Client: HicB presents a mixed surface, with aromatic and aliphatic side chains lying among charged ones. How should an antibody Fv divide its effort between nonpolar packing and polar pairing?

The bacterial target, HicB: MNDMMQYKDYFGSIHYNDEDKIFYGQVEYIRSLISFEGEDVVSLRASFEEAIDDYLALCEEKGIEPEKPFKGSFNVRVGSQLHRQAALFAQRRGMNLNKLVTDALERYLKAESLENV

The starting Fv: VH: QVQLQQSGPRLVRPSQTLSLTCAISGDSKRSPRIYWSWIRQSPSRGLEWLGRTNFRFPGQNDYAVSVKSRITVNPDTSRNQFTLQLNSVTPEDTALYYCARALWSGPVAEGATFDYWGQGTLVTVSS VL: QSALTQPASVSGSPGQSITISCTGTSSVDLGDYDVNWYQQHPDKAPKVLLYETNKRASGVSSRFSGSKSGNTASLTISGLQAEDQADYHCSSLDSDNLAVFGGGTKLTVL

The predicted pose of the binder on its target:
Amino acid sequence: MNDMMQYKDYFGSIHYNDEDKIFYGQVEYIRSLISFEGEDVVSLRASFEEAIDDYLALCEEKGIEPEKPFKGSFNVRVGSQLHRQAALFAQRRGMNLNKLVTDALERYLKAESLENV
Amino acid sequence: QVQLQQSGPRLVRPSQTLSLTCAISGDSKRSPRIYWSWIRQSPSRGLEWLGRTNFRFPGQNDYAVSVKSRITVNPDTSRNQFTLQLNSVTPEDTALYYCARALWSGPVAEGATFDYWGQGTLVTVSS
Amino acid sequence: QSALTQPASVSGSPGQSITISCTGTSSVDLGDYDVNWYQQHPDKAPKVLLYETNKRASGVSSRFSGSKSGNTASLTISGLQAEDQADYHCSSLDSDNLAVFGGGTKLTVL
């Protein structure tokens, strides 16, 4: 996240191409292909923000719900044995599986402090 | 003007790898909105998009589900070309193969506009 | 099966107007995405005809027009001419934002 621009809850990557002397990027964590470019920091940022504003405006015009990064829902494959253990554990504790997984992820991320390693 | 020139073998044996090359010529910028695709055509399936690559994001290739396990599209910036490799071919892979440039027309209008096409390569898969 | 449904063939006489339909399937909702149209003459590569549903590519006659209503896009050719005899393909995106094509429509000018 530290190497990305942020605007209206969207994230933009930053890259440089030396052959063309251009900065460029893409909106990350969504399936829509939204890209932008600029010759310097100011124009790159402006292009990023304009791309997001144009996207949101077109969604409104077409009556389409904008795609959002990090909806809080994702799919994982953990294997049948671990899935069974987690489901039974959640049932015994009177909690749903989503809450168990949330707590496990929070605990792991907090303990590891991985974003700076 | 952009021109796409295809090359590669026209006869491939079953179970082998089909390899095609698309050479790009003309004044073409490496815009992040420009994607390079392979598309094939057969009487039974019509036009079938296979996959794309992008010279700005060469690690972010996307492939059609029907071939995803067997296909690789590789950009080659130094030679201004891109390739198709399709592994473990069968006679069902017999088709006319095109390379094409795709222009993405903005975030909400998620259409791929194939505005330049190669000449086509008829590839026959048989023993 | 094609991700987009087109009629296999249509025909018309010179001077008439014809319409070719392109309808989304269960995996493709054309209400969300633009539709492109390609013209393909025998033994030639496809050539972009319309993009963004209704915009004509450079050099394309105003006789060609496009529209979309719900899950169906339409290509209309007015003032049909002999050189319009070709295959016509629609394309759009699937739910994973990957490109898909219709099965193609053969237009015969009688």
């Amino acid at each position: 996240m530290n190497d990305m621009m942020q605007y209206k809850d969207y994230f933009g990557s930053i890259h440089y191409n030396d052959e063309d002397k251009i900065f460029y990027g893409q909106v990350e964590y969504i399936r829509s292909l939204i890209s932008f470019e600029g010759e310097d920091v100011v124009s790159l940022r402006a292009s990023f923000e304009e791309a997001i504003d144009d996207y949101l405006a077109l969604c409104e015009e077409k009556g389409i719900e904008p795609e959002k990064p990090f909806k809080g829902s994702f799919n994982v494959r953990v294997g049948s044995q671990l899935h069974r253990q987690a489901a039974l554990f959640a049932q015994r504790r009177g909690m749903n599986l989503n809450k168990l997984v949330t707590d496990a992820l929070e605990r792991y991320l907090k303990a590891e402090s991985l974003e700076n390693v | 003007q952009v021109q796409l020139q295809q090359s590669g073998p026209r006869l491939v044996r079953p179970s082998q790898t089909l390899s095609l090359t698309c050479a790009i010529s003309g004044d073409s910028k490496r815009s992040p909105r420009i994607y390079w695709s392979w598309i094939r055509q057969s009487p039974s399936r019509g036009l079938e998009w296979l996959g794309r690559t992008n010279f700005r994001f060469p690690g972010q290739n996307d492939y059609a589900v029907s071939v995803k396990s067997r296909i690789t599209v590789n950009p080659d910036t130094s030679r201004n070309q891109f390739t198709l490799q399709l592994n473990s071919v069968t006679p069902e892979d017999t088709a006319l193969y095109y390379c094409a440039r795709a222009l993405w027309s903005g975030p909400v209008a998620e259409g791929a506009t194939f505005d330049y096409w190669g000449q086509g390569t008829l590839v026959t898969v048989s023993s | 099966q094609s991700a987009l449904t087109q009629p296999a063939s249509v025909s018309g006489s010179p001077g008439q107007s014809i319409t070719i339909s392109c309808t989304g399937t269960s995996s493709v909702d054309l209400g969300d995405y633009d539709v492109n149209w390609y013209q393909q003459h025998p033994d030639k590569a496809p050539k972009v005809l319309l993009y963004e549903t209704n915009k004509r590519a450079s050099g394309v006659s105003s006789r060609f027009s496009g529209s979309k209503s719900g899950n169906t896009a339409s290509l209309t050719i007015s003032g049909l001419q002999a050189e319009d005899q070709a295959d016509y393909h629609c394309s759009s995106l699937d739910s994973d934002n990957l490109a898909v094509f219709g099965g193609g429509t053969k237009l015969t000018v009688l």

Consultant: We can compare swaps, each made on the best design so far. All structures and outcomes here are computed predictions, untested by experiment. Binder residues carry HC or LC for heavy or light chain, and unprefixed residues are HicB's. Numbering runs sequentially along each chain.

Client: Does the variant with HC F57R and HC V108A bind more tightly than the start?

Consultant: No, predicted binding is weaker. HC Phe57 lies against His15, Tyr24, Gly25 and Gln26, and HC Val108 against Tyr55 and Leu58. The variant cannot be placed reliably. Lost packing is a plausible cause, but neither swap can be singled out.

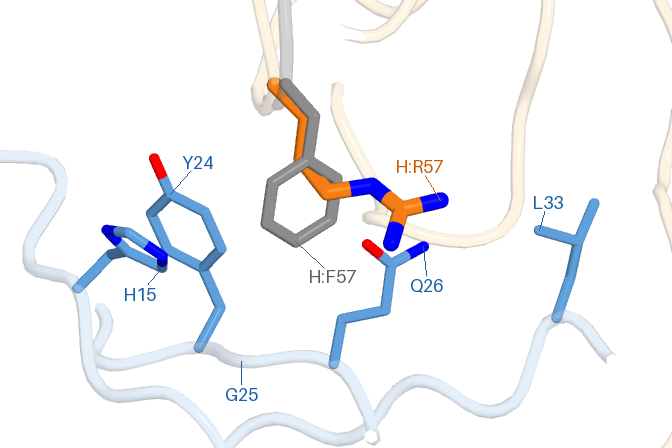
HC F57R laid onto the earlier pose near His15, Tyr24 and Gln26, with the old side chain gray, the new one orange and target residues blue. Dashes in these pictures mark polar contacts in a single prediction; the description keeps to bonds found in a majority of the models.

Client: Is the HC P107R variant a poorer binder?

Consultant: No, it is predicted to be equivalent. Proline rests on Tyr55, while arginine meets Asp54 and Leu58 on the same helix, apparently an even trade. Proline stays.

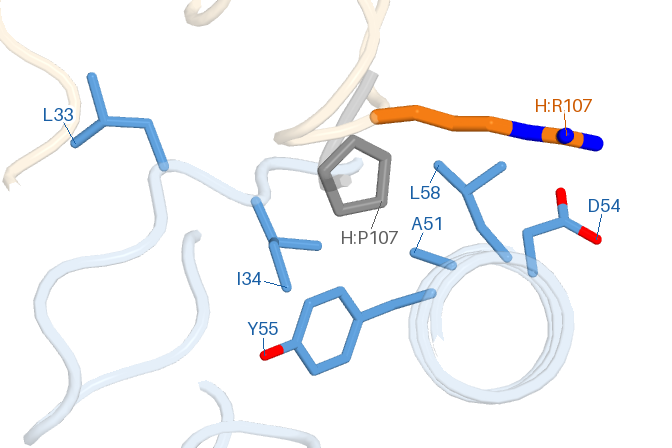
HC P107R with Asp54, Tyr55 and Leu58.

Client: Is HC E110D with LC S95D an upgrade?

Consultant: More of a predicted sidegrade, so neither is kept. Neither acid at HC 110 engages HicB steadily. LC Ser95 hydrogen-bonds through its backbone to Arg31, which the aspartate only grazes.

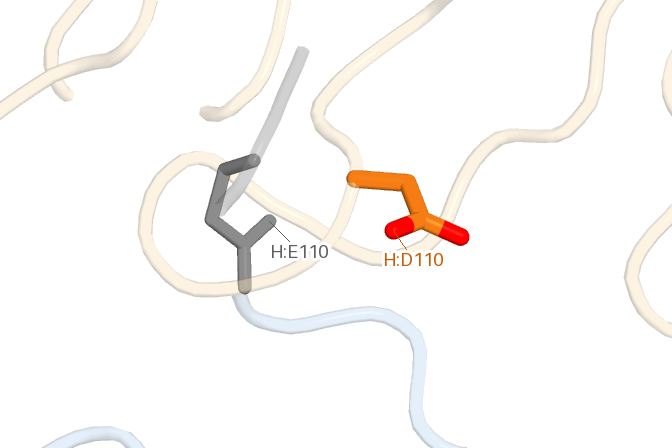
HC E110D, the old binder laid onto the new pose, with no target residue close enough to draw.

Client: What happens to binding with LC N97P?

Consultant: It likely goes down. LC Asn97 hydrogen-bonds to the backbone of Arg31, and the variant has no dependable pose. Proline lacks the amide and restricts the loop, either of which could matter.

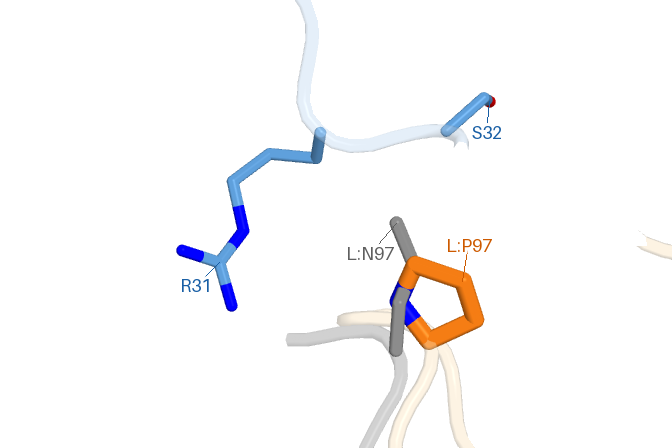
LC N97P beside Arg31 and Ser32.

Client: Is HC R56Y with LC D32I bad news for binding?

Consultant: No, the prediction is good news, and both carry forward. HC Tyr56 keeps arginine's contacts with Asn17 and Tyr24, replacing the salt bridge to Asp20 with a hydrogen bond. LC Ile32 settles against Ile64, which aspartate hardly reaches, and its backbone bonds to Lys62. Elsewhere HC Arg30 meets Asp20, HC Tyr35 leaves Leu33, and LC Asp34 loses its salt bridge to Lys62. This round alone cannot divide the credit.

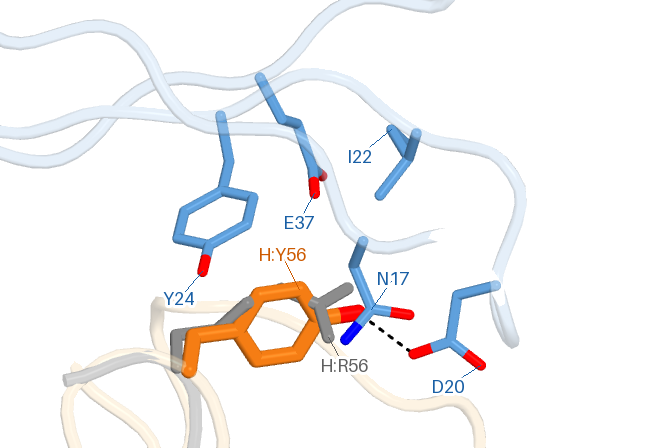
HC R56Y among Asn17, Asp20 and Tyr24.

Client: Does HC W104F bind more tightly than the best design so far?

Consultant: Yes, it is predicted to, and it is kept. Both rings lie on Leu33. The smaller one may let neighboring loops settle, since HC Pro32 now reaches Tyr24, and HC Arg33 gains a hydrogen bond to Ser35 and a salt bridge to Glu37.

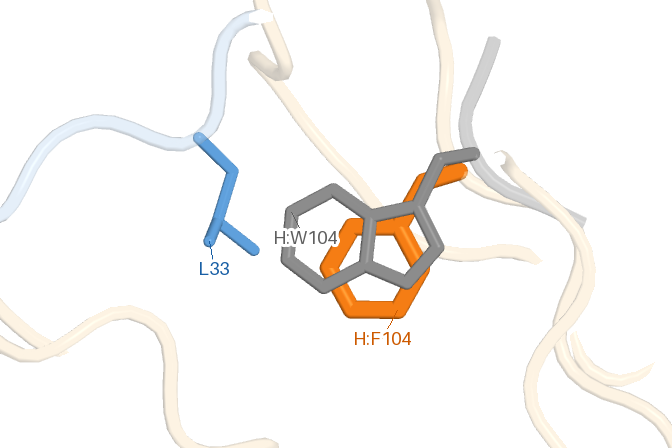
HC W104F at Leu33, the old binder laid onto the new pose.

Client: Does HC A109Y make a poorer binder?

Consultant: No, an equivalent one in the model. Tyrosine reaches Tyr55, Leu58, Lys62 and Ile64, but gives up alanine's backbone pairing with Leu33. HC Pro107 also loses its backbone bond to Ser35, and HC Arg33 its two new links. Gains and losses seem to cancel, and alanine stays.

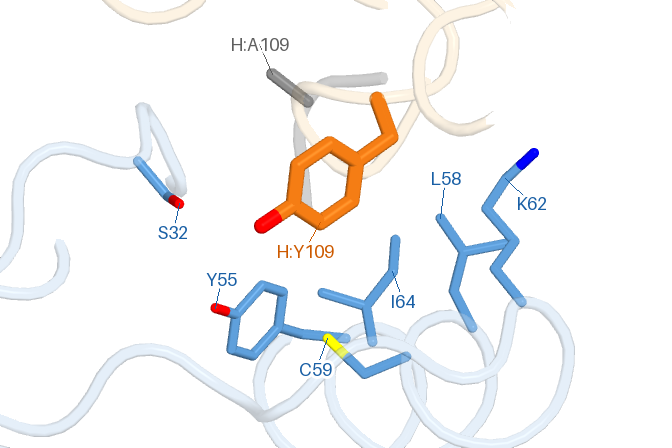
HC A109Y near Tyr55, Leu58, Lys62 and Ile64, the old binder laid onto the new pose.

Client: Is HC Y56H an upgrade?

Consultant: No, a predicted sidegrade, so tyrosine remains. Histidine loses Ile22 and the hydrogen bond to Asp20, yet keeps the packing and backbone bond with Tyr24. That suggests a ring against Tyr24 does most of the work.

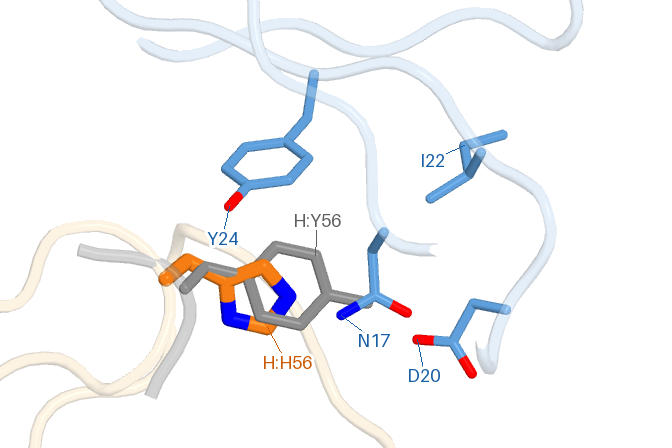
HC Y56H with Asp20, Ile22 and Tyr24.

Client: What happens with HC Y56R?

Consultant: Binding likely goes down. Arginine restores the Asp20 salt bridge, but HC Arg30 leaves Asp20 and HC Arg33 loses its links to Ser35 and Glu37. This reversal isolates tyrosine's contribution. Perhaps a neutral ring suits a spot that already has binder arginines nearby.

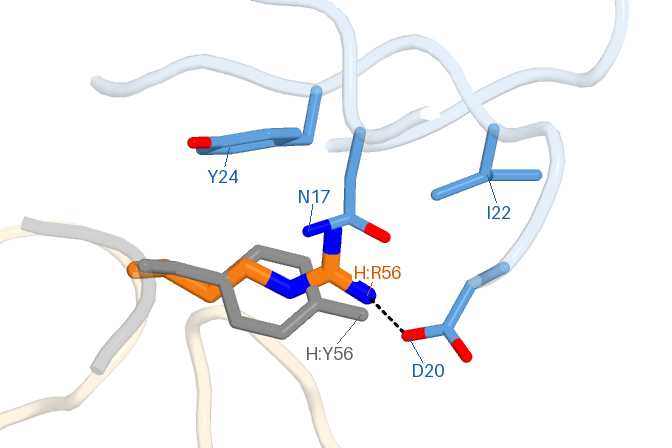
HC Y56R with Asn17, Asp20 and Tyr24.

Client: Is HC R52G with HC F57V bad news?

Consultant: Yes, predicted binding is far weaker. HC Arg52 only brushes Leu33, whereas HC Phe57 covers Tyr24, Gly25 and Gln26. No trustworthy pose emerges for the variant, so contacts cannot apportion the damage.

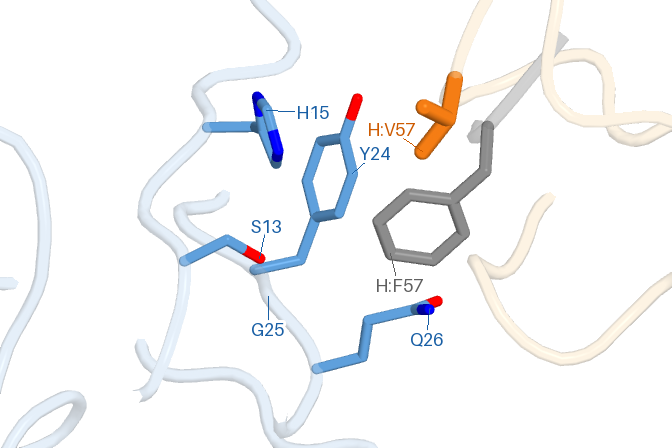
HC F57V near Tyr24, Gly25 and Gln26.

Client: Which way does LC S95E shift affinity?

Consultant: Neither way; it is likely unchanged. Serine and glutamate both merely skim Arg31, so the added charge finds no steady partner. Serine stays.

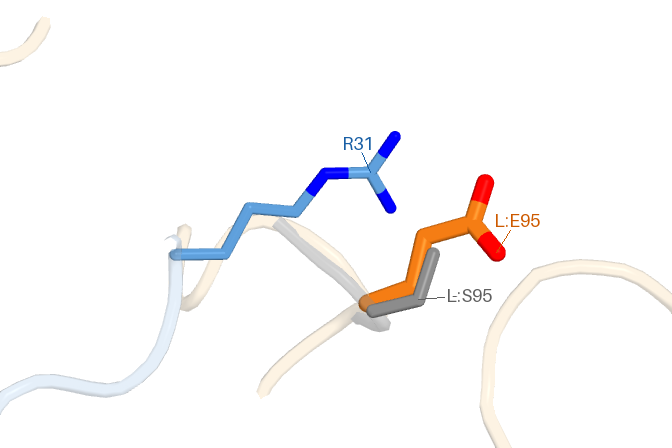
LC S95E beside Arg31.

Client: Does HC R52S tighten binding?

Consultant: No, computed binding is weaker. Losing a glancing touch on Leu33 hardly explains that. However, HC Arg33 and HC Pro107 lose hydrogen bonds to Ser35, the Glu37 salt bridge goes, and LC Lys68 approaches the like-charged Lys62. HC Arg52 may help hold the binding loops in place.

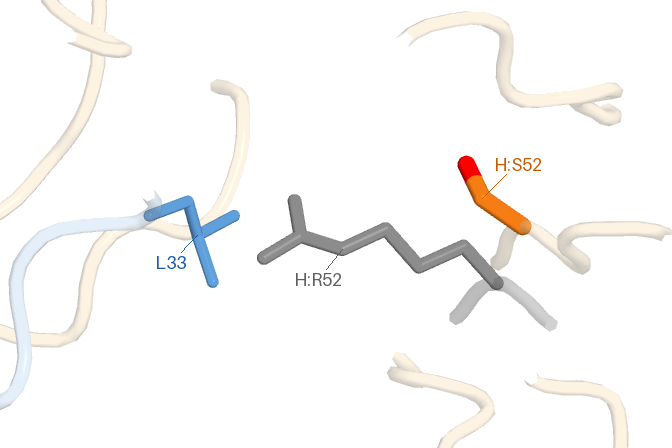
HC R52S near Leu33.

Client: Is HC F57V alone a poorer binder?

Consultant: Yes, it is predicted to be poorer. Valine keeps Tyr24 but loses Gly25 and Gln26. Glycine leaves a strand's surface open, and a flat ring probably covers it better than a short, branched side chain.

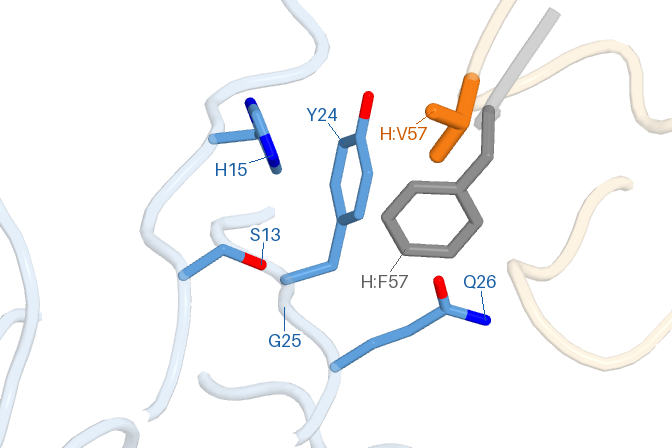
HC F57V with His15, Tyr24, Gly25 and Gln26.

Client: Is HC E110I an upgrade?

Consultant: Yes, a predicted upgrade, and it carries forward. In the best design so far, HC Glu110 lies against Leu58 and forms a salt bridge with Lys62. Isoleucine keeps only Leu58, while HC Arg33 and LC Ile32 also lose polar links. A nonpolar partner for Leu58 may outweigh all these, because charged groups pay heavily to shed water.

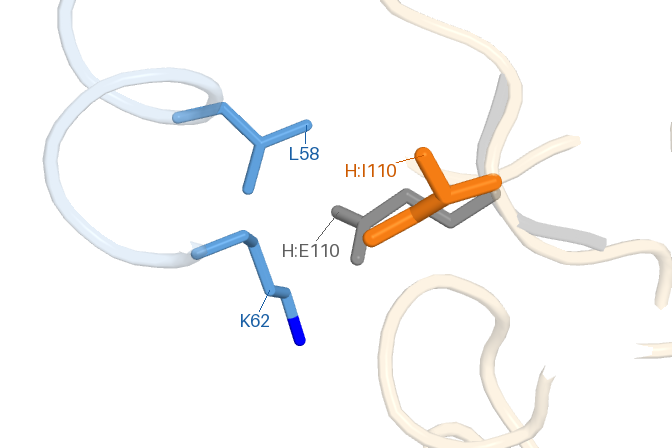
HC E110I with Leu58 and Lys62.

Client: What happens to binding with HC P107S?

Consultant: It likely stays put. Serine retains proline's contact with Ala51 and the backbone pairing with Ser35, which apparently does not need the ring. The swap is not kept.

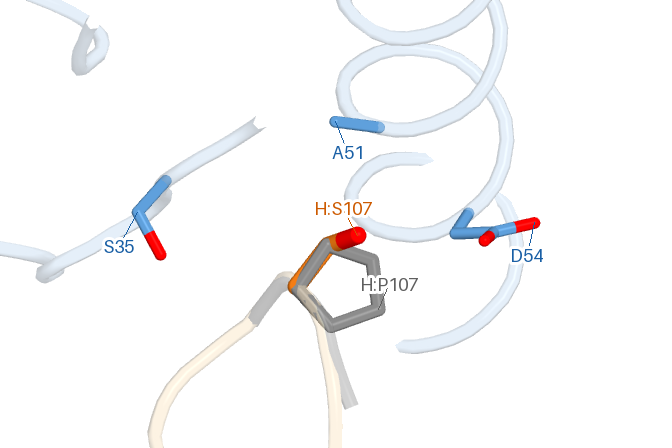
HC P107S with Ser35, Ala51 and Asp54.

Client: Would HC P107A be bad news?

Consultant: Neither good nor bad, by the prediction. Alanine preserves those same contacts, and HC Gln60 loses a hydrogen bond to Gln26 at no evident cost. Proline stays, though the backbone seems to be what counts here.

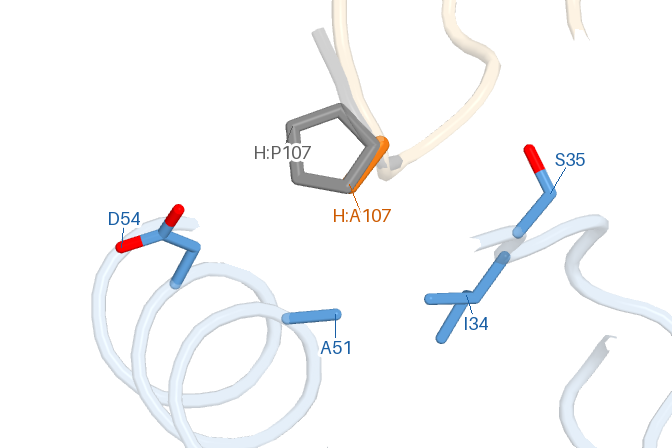
HC P107A with Ile34, Ser35 and Ala51.

Client: In which direction does HC P32I shift affinity?

Consultant: Upward; affinity likely rises, and the swap is kept. Proline touches Glu37, whereas isoleucine spreads over Tyr24, Ser35 and Phe36, and HC Arg33 regains its hydrogen bond to Ser35. A larger nonpolar side chain plausibly suits these strands, though a freer backbone may also help.

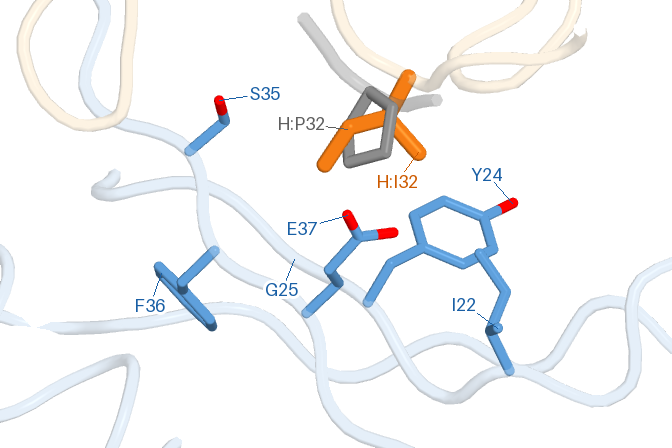
HC P32I with Tyr24, Ser35, Phe36 and Glu37.

Client: Which design is best overall?

Consultant: The one carrying HC P32I, HC R56Y, HC W104F, HC E110I and LC D32I. It is predicted to bind far better than the start, with a confidently modelled interface.

Its sequence: VH: QVQLQQSGPRLVRPSQTLSLTCAISGDSKRSIRIYWSWIRQSPSRGLEWLGRTNFYFPGQNDYAVSVKSRITVNPDTSRNQFTLQLNSVTPEDTALYYCARALFSGPVAIGATFDYWGQGTLVTVSS VL: QSALTQPASVSGSPGQSITISCTGTSSVDLGIYDVNWYQQHPDKAPKVLLYETNKRASGVSSRFSGSKSGNTASLTISGLQAEDQADYHCSSLDSDNLAVFGGGTKLTVL

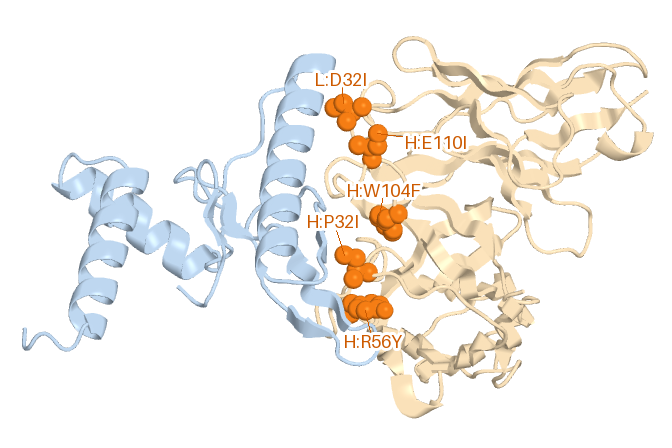
The final complex, with HicB pale blue, the binder pale orange and side chains that differ from the start as orange spheres.

Client: So what does HicB want from a binder?

Consultant: The predictions favor covering the strands around Tyr24 with isoleucine at HC 32, a ring at HC 56 and phenylalanine at HC 57. They prefer phenylalanine to tryptophan at HC 104, against Leu33, and isoleucine to glutamate at HC 110, near Leu58. HC Val108 and LC Ile32 add nonpolar contacts, though neither is tested alone.

On the polar side, HC 107 and HC 109 pair backbone to backbone with Ser35 and Leu33, and bigger side chains there bring no net gain. HC Arg33 bonds to Ser35, HC Arg30 pairs with Glu19 and Asp20, and LC Asp96 with Arg31, while an extra acid at LC 95 adds nothing.

The predictions argue against shrinking HC Phe57 or HC Arg52, putting proline at LC 97, or choosing a charged residue at HC 56 or HC 110 just for its salt bridge.